The target is DNA polymerase III subunit psi from Haemophilus influenzae.

Target sequence: MNRRDLLLQEMGISQWELYRPEVLQGSVGISVAENIRLITVSDENISSSPLLADVLLSLNLKKENCLCLNYDQIQHMECKQPIRYWLLSENSDQIDRTLPFCKQAEQVYRSPSWQQFQSNHQAKRALWQQIQQP

Starting nanobody (VHH), numbered sequentially along the chain: QVQLVESGGGLVQPGGSLRLSCAASGFDFSKFDMNWVRQPPGKGLEWVSDIKKDNGETTYVDSVEGRFTIIRDNDKKMVYLQMTSLKTEDTAVYYCAKDSGFQFPARSAHEGQGTQVTVSS

Every structure and binding outcome here comes from computation rather than experiment.

Round 1 is K52→R in the binder, with no predicted change from the starting design. Neither version can be placed on the target with confidence, so there are no contacts to compare. Exchanging one long, positive side chain for another is not enough, and the starting design stays.

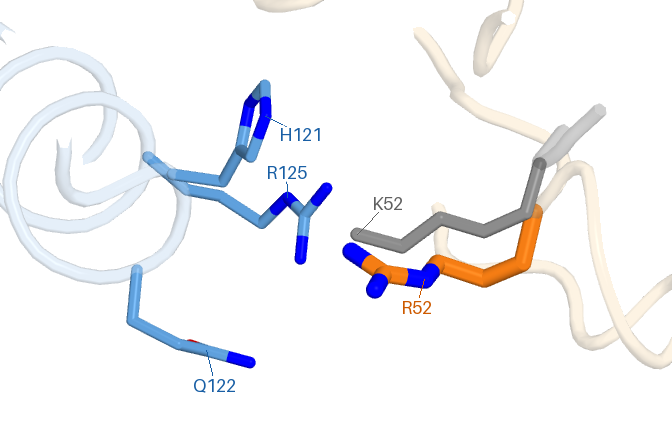
Binder K52→R with target H121, Q122 and R125, showing the old side chain in gray, the new one in orange and target residues in blue. Each close-up shows one of several predicted models, with close polar atoms joined by dashes; the text counts only contacts that most of the models share.

In round 2, the G101→Q/F104→D variant's affinity is estimated to be as poor as that of the starting design. Both mutations make CDR3, the binder's third hypervariable loop, more polar. There is still no reliable binding mode, and neither is kept.

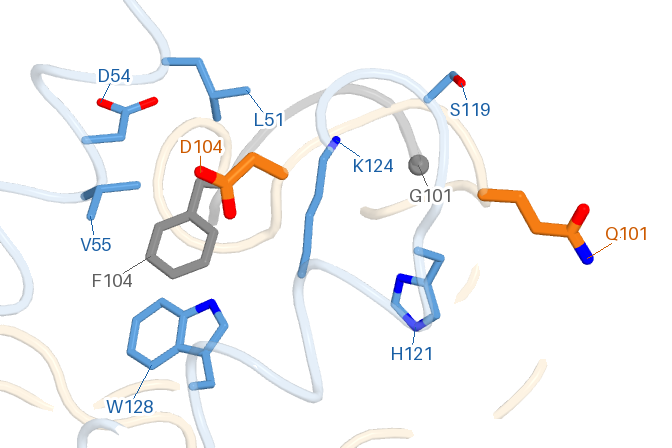
Binder G101→Q/F104→D with target residues including L51, D54, K124 and W128.

In round 3, predicted binding after F104→K/P105→E remains just as poor. Opposite charges replace an aromatic ring and a proline, but the binder's position on the target is still uncertain. Both mutations are dropped.

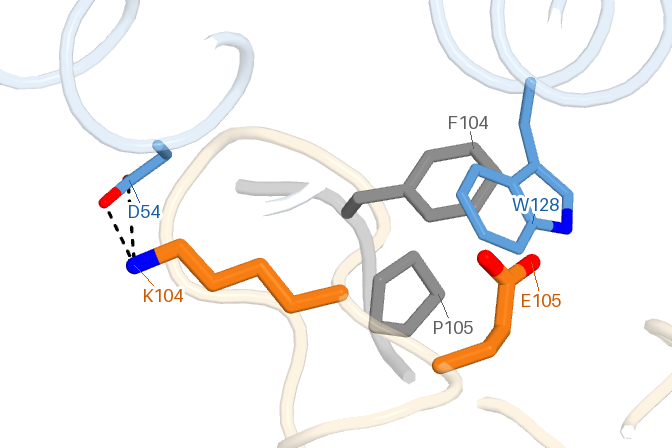
Binder F104→K/P105→E with target D54 and W128, the old binder laid onto the new pose.

Round 4 is K52→Q/F104→H/A106→N, again with no predicted gain. These polar replacements give no trustworthy complex to interpret, so the starting sequence remains the best design so far.

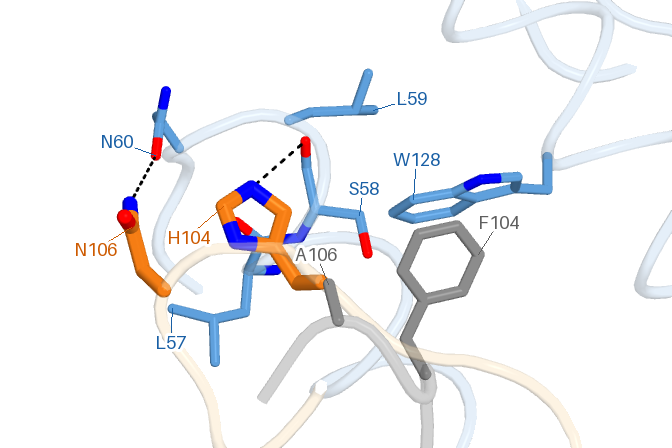
Binder F104→H/A106→N with target L57, S58, L59, N60 and W128, the old binder superimposed on the new pose.

In round 5, the K52→R/F102→S variant's affinity is estimated to be far higher than that of the starting design. The binder now has a defined place on the target. Its R52 rests against target H121, while its S102 touches target L51, hydrogen-bonds to target D54 and makes a backbone hydrogen bond to target K124.

Since K52→R alone did not help, the serine appears to make the difference, though it may need the arginine alongside it. A small hydroxyl group can partner the carboxylate of target D54 in a way that a phenyl ring cannot. Both mutations are carried forward.

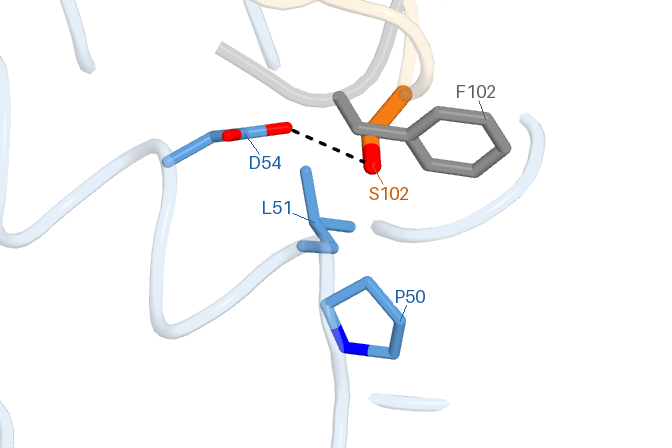
Binder F102→S with target P50, L51 and D54, the old binder laid onto the new pose.

In round 6, predicted binding after F104→M deteriorates sharply. In the best design so far, binder F104 nestles among target L51, D54, V55, F117, K124, L127 and W128, a largely hydrophobic pocket formed by helical residues. With methionine, the binder can no longer be placed reliably. Hydrophobicity alone seems insufficient, perhaps because a flexible chain cannot fill the space as a broad, rigid ring does. F104 stays.

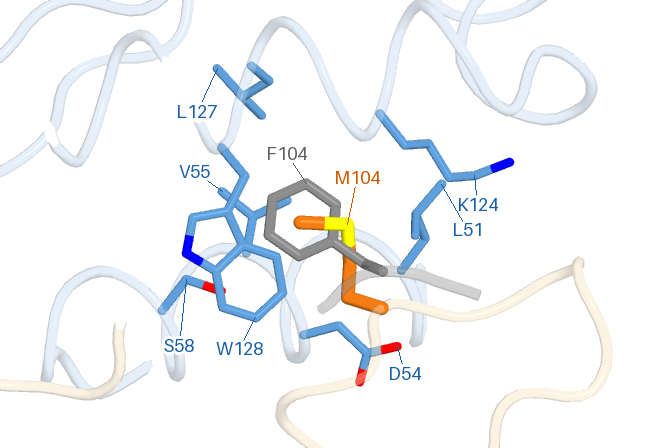
Binder F104→M with target residues including L51, V55, L127 and W128.

Round 7 is D99→Q/F104→L, a large predicted regression from the best design so far. The binder gives up both the charge that lets D99 form a salt bridge with target R125 and the ring that fills the pocket, and no dependable binding mode remains. Round 6 makes the ring a likely cause, but the two effects are not separated here. Neither mutation is kept.

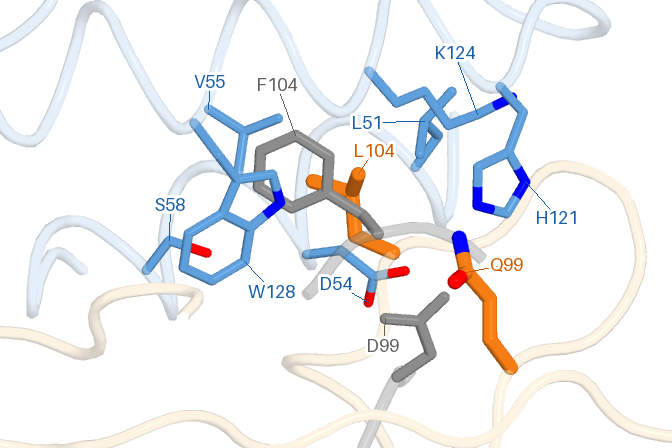
Binder D99→Q/F104→L with target residues including L51, V55, H121 and W128.

In round 8, the R52→L variant's affinity is estimated to be lower than that of the best design so far. Leucine still lies against target H121, but the contacts around target R125 shift: it loses its hydrogen bond with binder N35, its salt bridge with binder D99 and its packing with binder P105.

New hydrogen bonds run from binder T59 to target R125 and from the binder's P105 backbone to target W128, and binder Q103 meets target K124. These apparently do not compensate, suggesting that R52 helps hold the binder in a favorable register. The arginine stays.

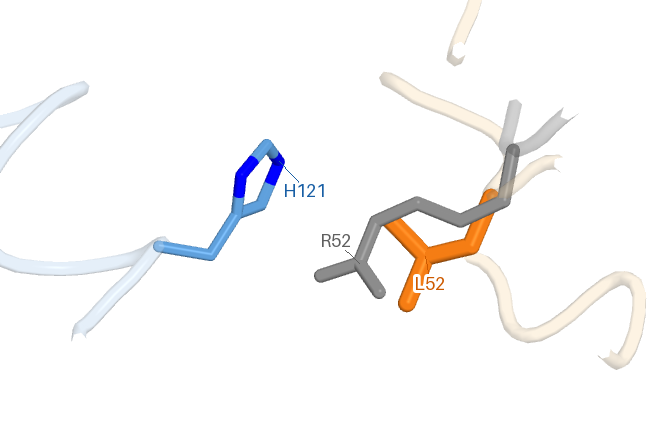
Binder R52→L with target H121.

In round 9, predicted binding after G101→E improves. Binder G101 only grazes target D54, and the glutamate has no lasting target contact, so direct interactions do not explain the gain. Further along the loop, the binder's P105 backbone gains a hydrogen bond to target W128. Replacing a flexible glycine may favor a useful loop shape, although the same bond also appeared in round 8. E101 is carried forward.

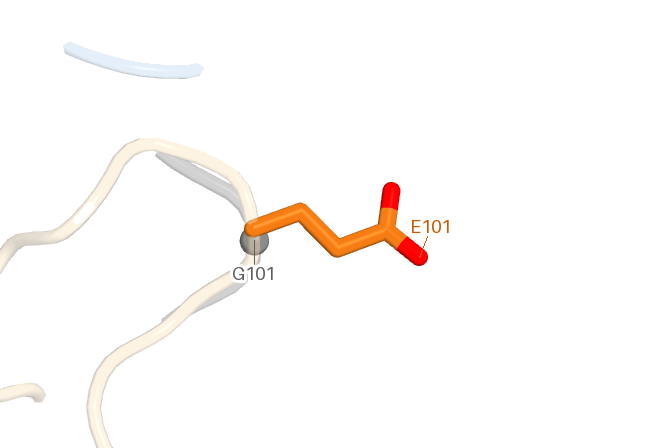
Binder G101→E, with no target residue close enough to be drawn.

Round 10 is R52→Q/S102→I/Q103→D, a large predicted step back from the best design so far. Binder Q52 loses the hydrogen bond and packing that arginine has with target H121. Binder I102 lies against target P50 and L51 and keeps the backbone bond to target K124, but has no hydroxyl for target D54. Binder D103, like the glutamine before it, only skims the surface, and binder D50 gains packing against target R125. The lost hydrogen bonds are a plausible cause, though no single mutation can be blamed. All three are dropped.

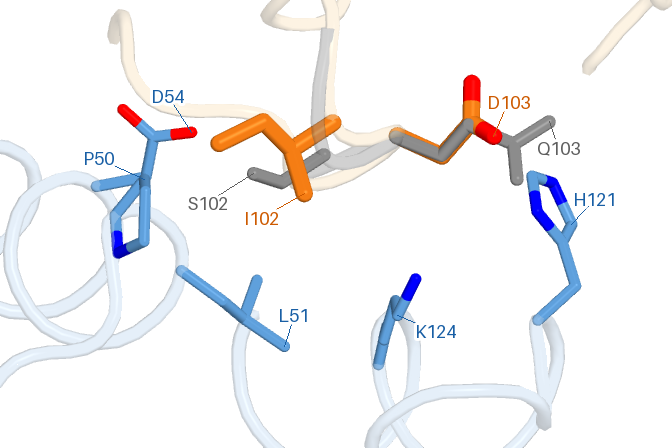
Binder S102→I/Q103→D with target P50, L51, D54, H121 and K124.

In round 11, the R52→L/S102→F variant's affinity is estimated to be far lower than that of the best design so far. Binder L52 touches target H121 without hydrogen-bonding to it, and binder F102, like isoleucine, reaches target P50 and L51 but loses the bond to target D54. Among other shifts, binder D33 replaces binder D50 as a hydrogen-bond partner of target H121, and binder L45 loses contact with target Q132.

R52→L alone cost less in round 8, albeit in an earlier design, which suggests that a bulky nonpolar residue at binder position 102 adds to the damage. Neither mutation is kept.

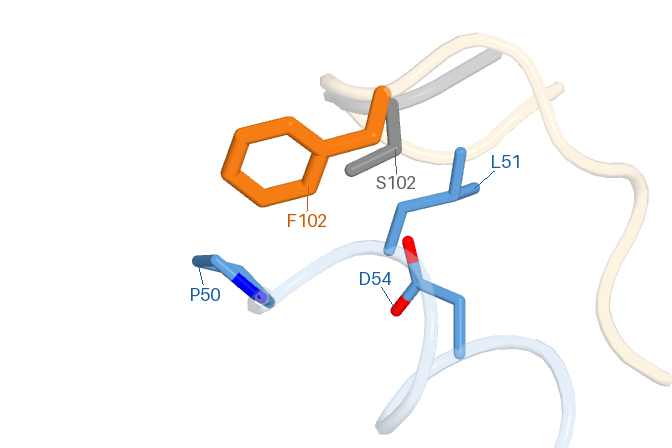
Binder S102→F with target P50, L51 and D54.

In round 12, predicted binding after D99→F remains comparable. The salt bridge to target R125 disappears, and the phenylalanine finds no stable partner on the target. Hydrogen bonds from binder N35 to target R125 and from binder D50 to target H121 also go. In exchange, binder T59 bonds to target R125, binder S102 bonds to the backbone of target L51, and binder Q103 leans on target H121. The salt bridge therefore looks dispensable when other contacts can rearrange, which points further toward F104→L as the problem in round 7. With nothing gained, D99 stays.

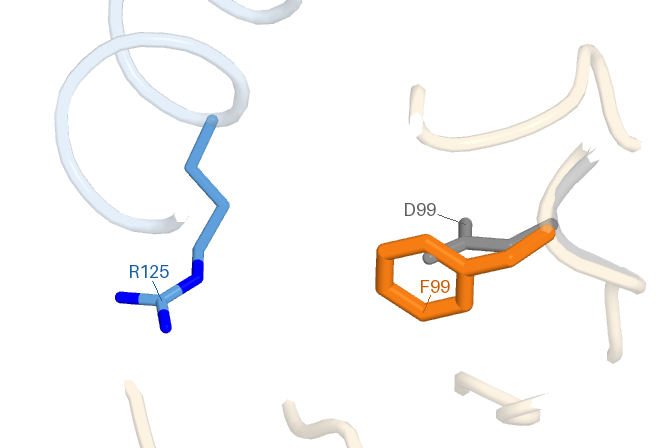
Binder D99→F with target R125.

Round 13 is F104→V, a large predicted regression. Of the pocket lining that phenylalanine contacts, valine reaches only target D54. The hydrogen bonds from the binder's P105 backbone to target W128 and from binder D50 to target H121 are lost, and binder R52 comes near the like charge of target R125. Some new packing forms at target Q122 and R125, but the short, branched side chain probably leaves too much of the pocket empty. F104 is retained.

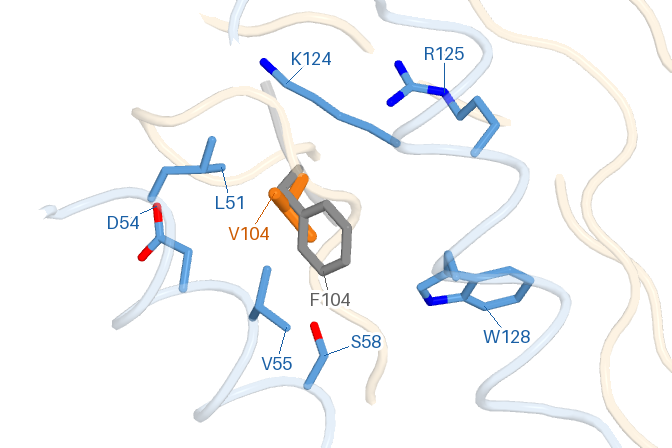
Binder F104→V with target residues including L51, D54, V55 and W128.

In round 14, the Q103→S/P105→L/A109→I variant's affinity is estimated to be higher than that of the best design so far. Binder I109 now presses against target W128, where alanine had no consistent contact. Binder L105 keeps the packing and backbone hydrogen bond to that tryptophan but gives up proline's contact with target R125, which binder D50 now lies against. Binder position 103 remains at the fringe. More nonpolar cover for the indole ring is a reasonable explanation, although the mutations are not tested separately. All three are carried forward.

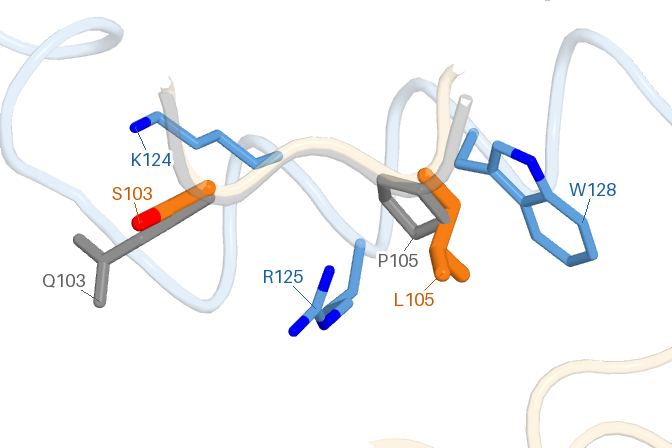
Binder Q103→S/P105→L with target K124, R125 and W128.

In round 15, predicted binding after S103→G/I109→P improves. Binder G103 brushes target K124 and R125 as serine did, and binder P109 maintains the contact with target W128. Binder R52 stops packing against target H121 but still hydrogen-bonds to it. The contacts do not account for the gain. Glycine may ease a turn while proline stiffens the end of the loop, and both are kept.

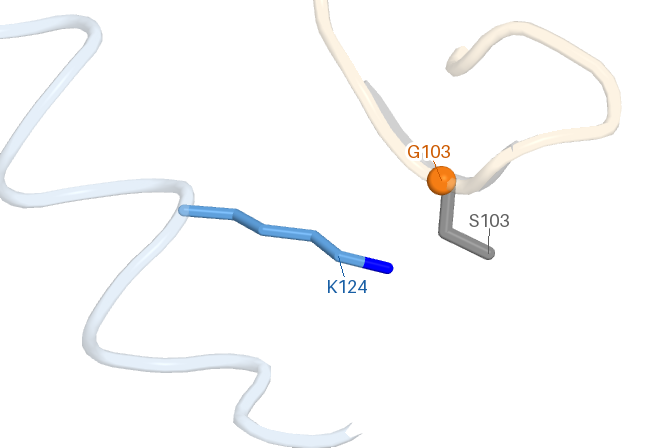
Binder S103→G with target K124.

The round 15 design is the best overall, with a confidently modelled interface and far better predicted binding than the start. It carries K52→R/G101→E/F102→S/Q103→G/P105→L/A109→P.

Final sequence: QVQLVESGGGLVQPGGSLRLSCAASGFDFSKFDMNWVRQPPGKGLEWVSDIRKDNGETTYVDSVEGRFTIIRDNDKKMVYLQMTSLKTEDTAVYYCAKDSESGFLARSPHEGQGTQVTVSS

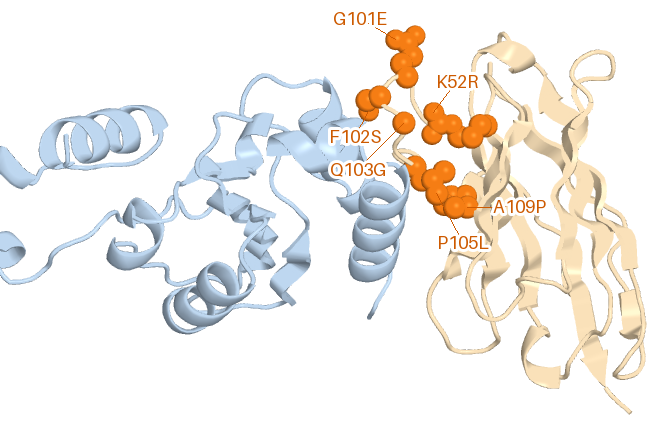
The whole final complex, with the target in pale blue, the binder in pale orange and side chains that differ from the start as orange spheres.

Against this target, the predictions favor a binder that fills the hydrophobic pocket around target L51, V55, F117, L127 and W128 with a phenylalanine at position 104. They also favor nonpolar surface around target W128, supplied by binder L105 and P109 in the loop and V37, L45 and W47 in the framework. Binder A106 extends the contact to target D54 and L57 and forms a backbone hydrogen bond with target S58.

Around that core, the models prefer matched polar partners. Binder position 102 suits a small hydrogen-bonding side chain, with serine joining binder S100 in bonding to target D54. Arginine at binder position 52 engages target H121, and binder N35, D50 and D99 meet target R125, though D99 can be replaced at little predicted cost. Binder E101 and G103 make little or no direct contact and may matter through loop shape.

The changes to avoid are those that accompany predicted losses: an aliphatic side chain in place of the ring at binder position 104, a bulky hydrophobic residue at 102, and leucine or possibly glutamine in place of arginine at 52.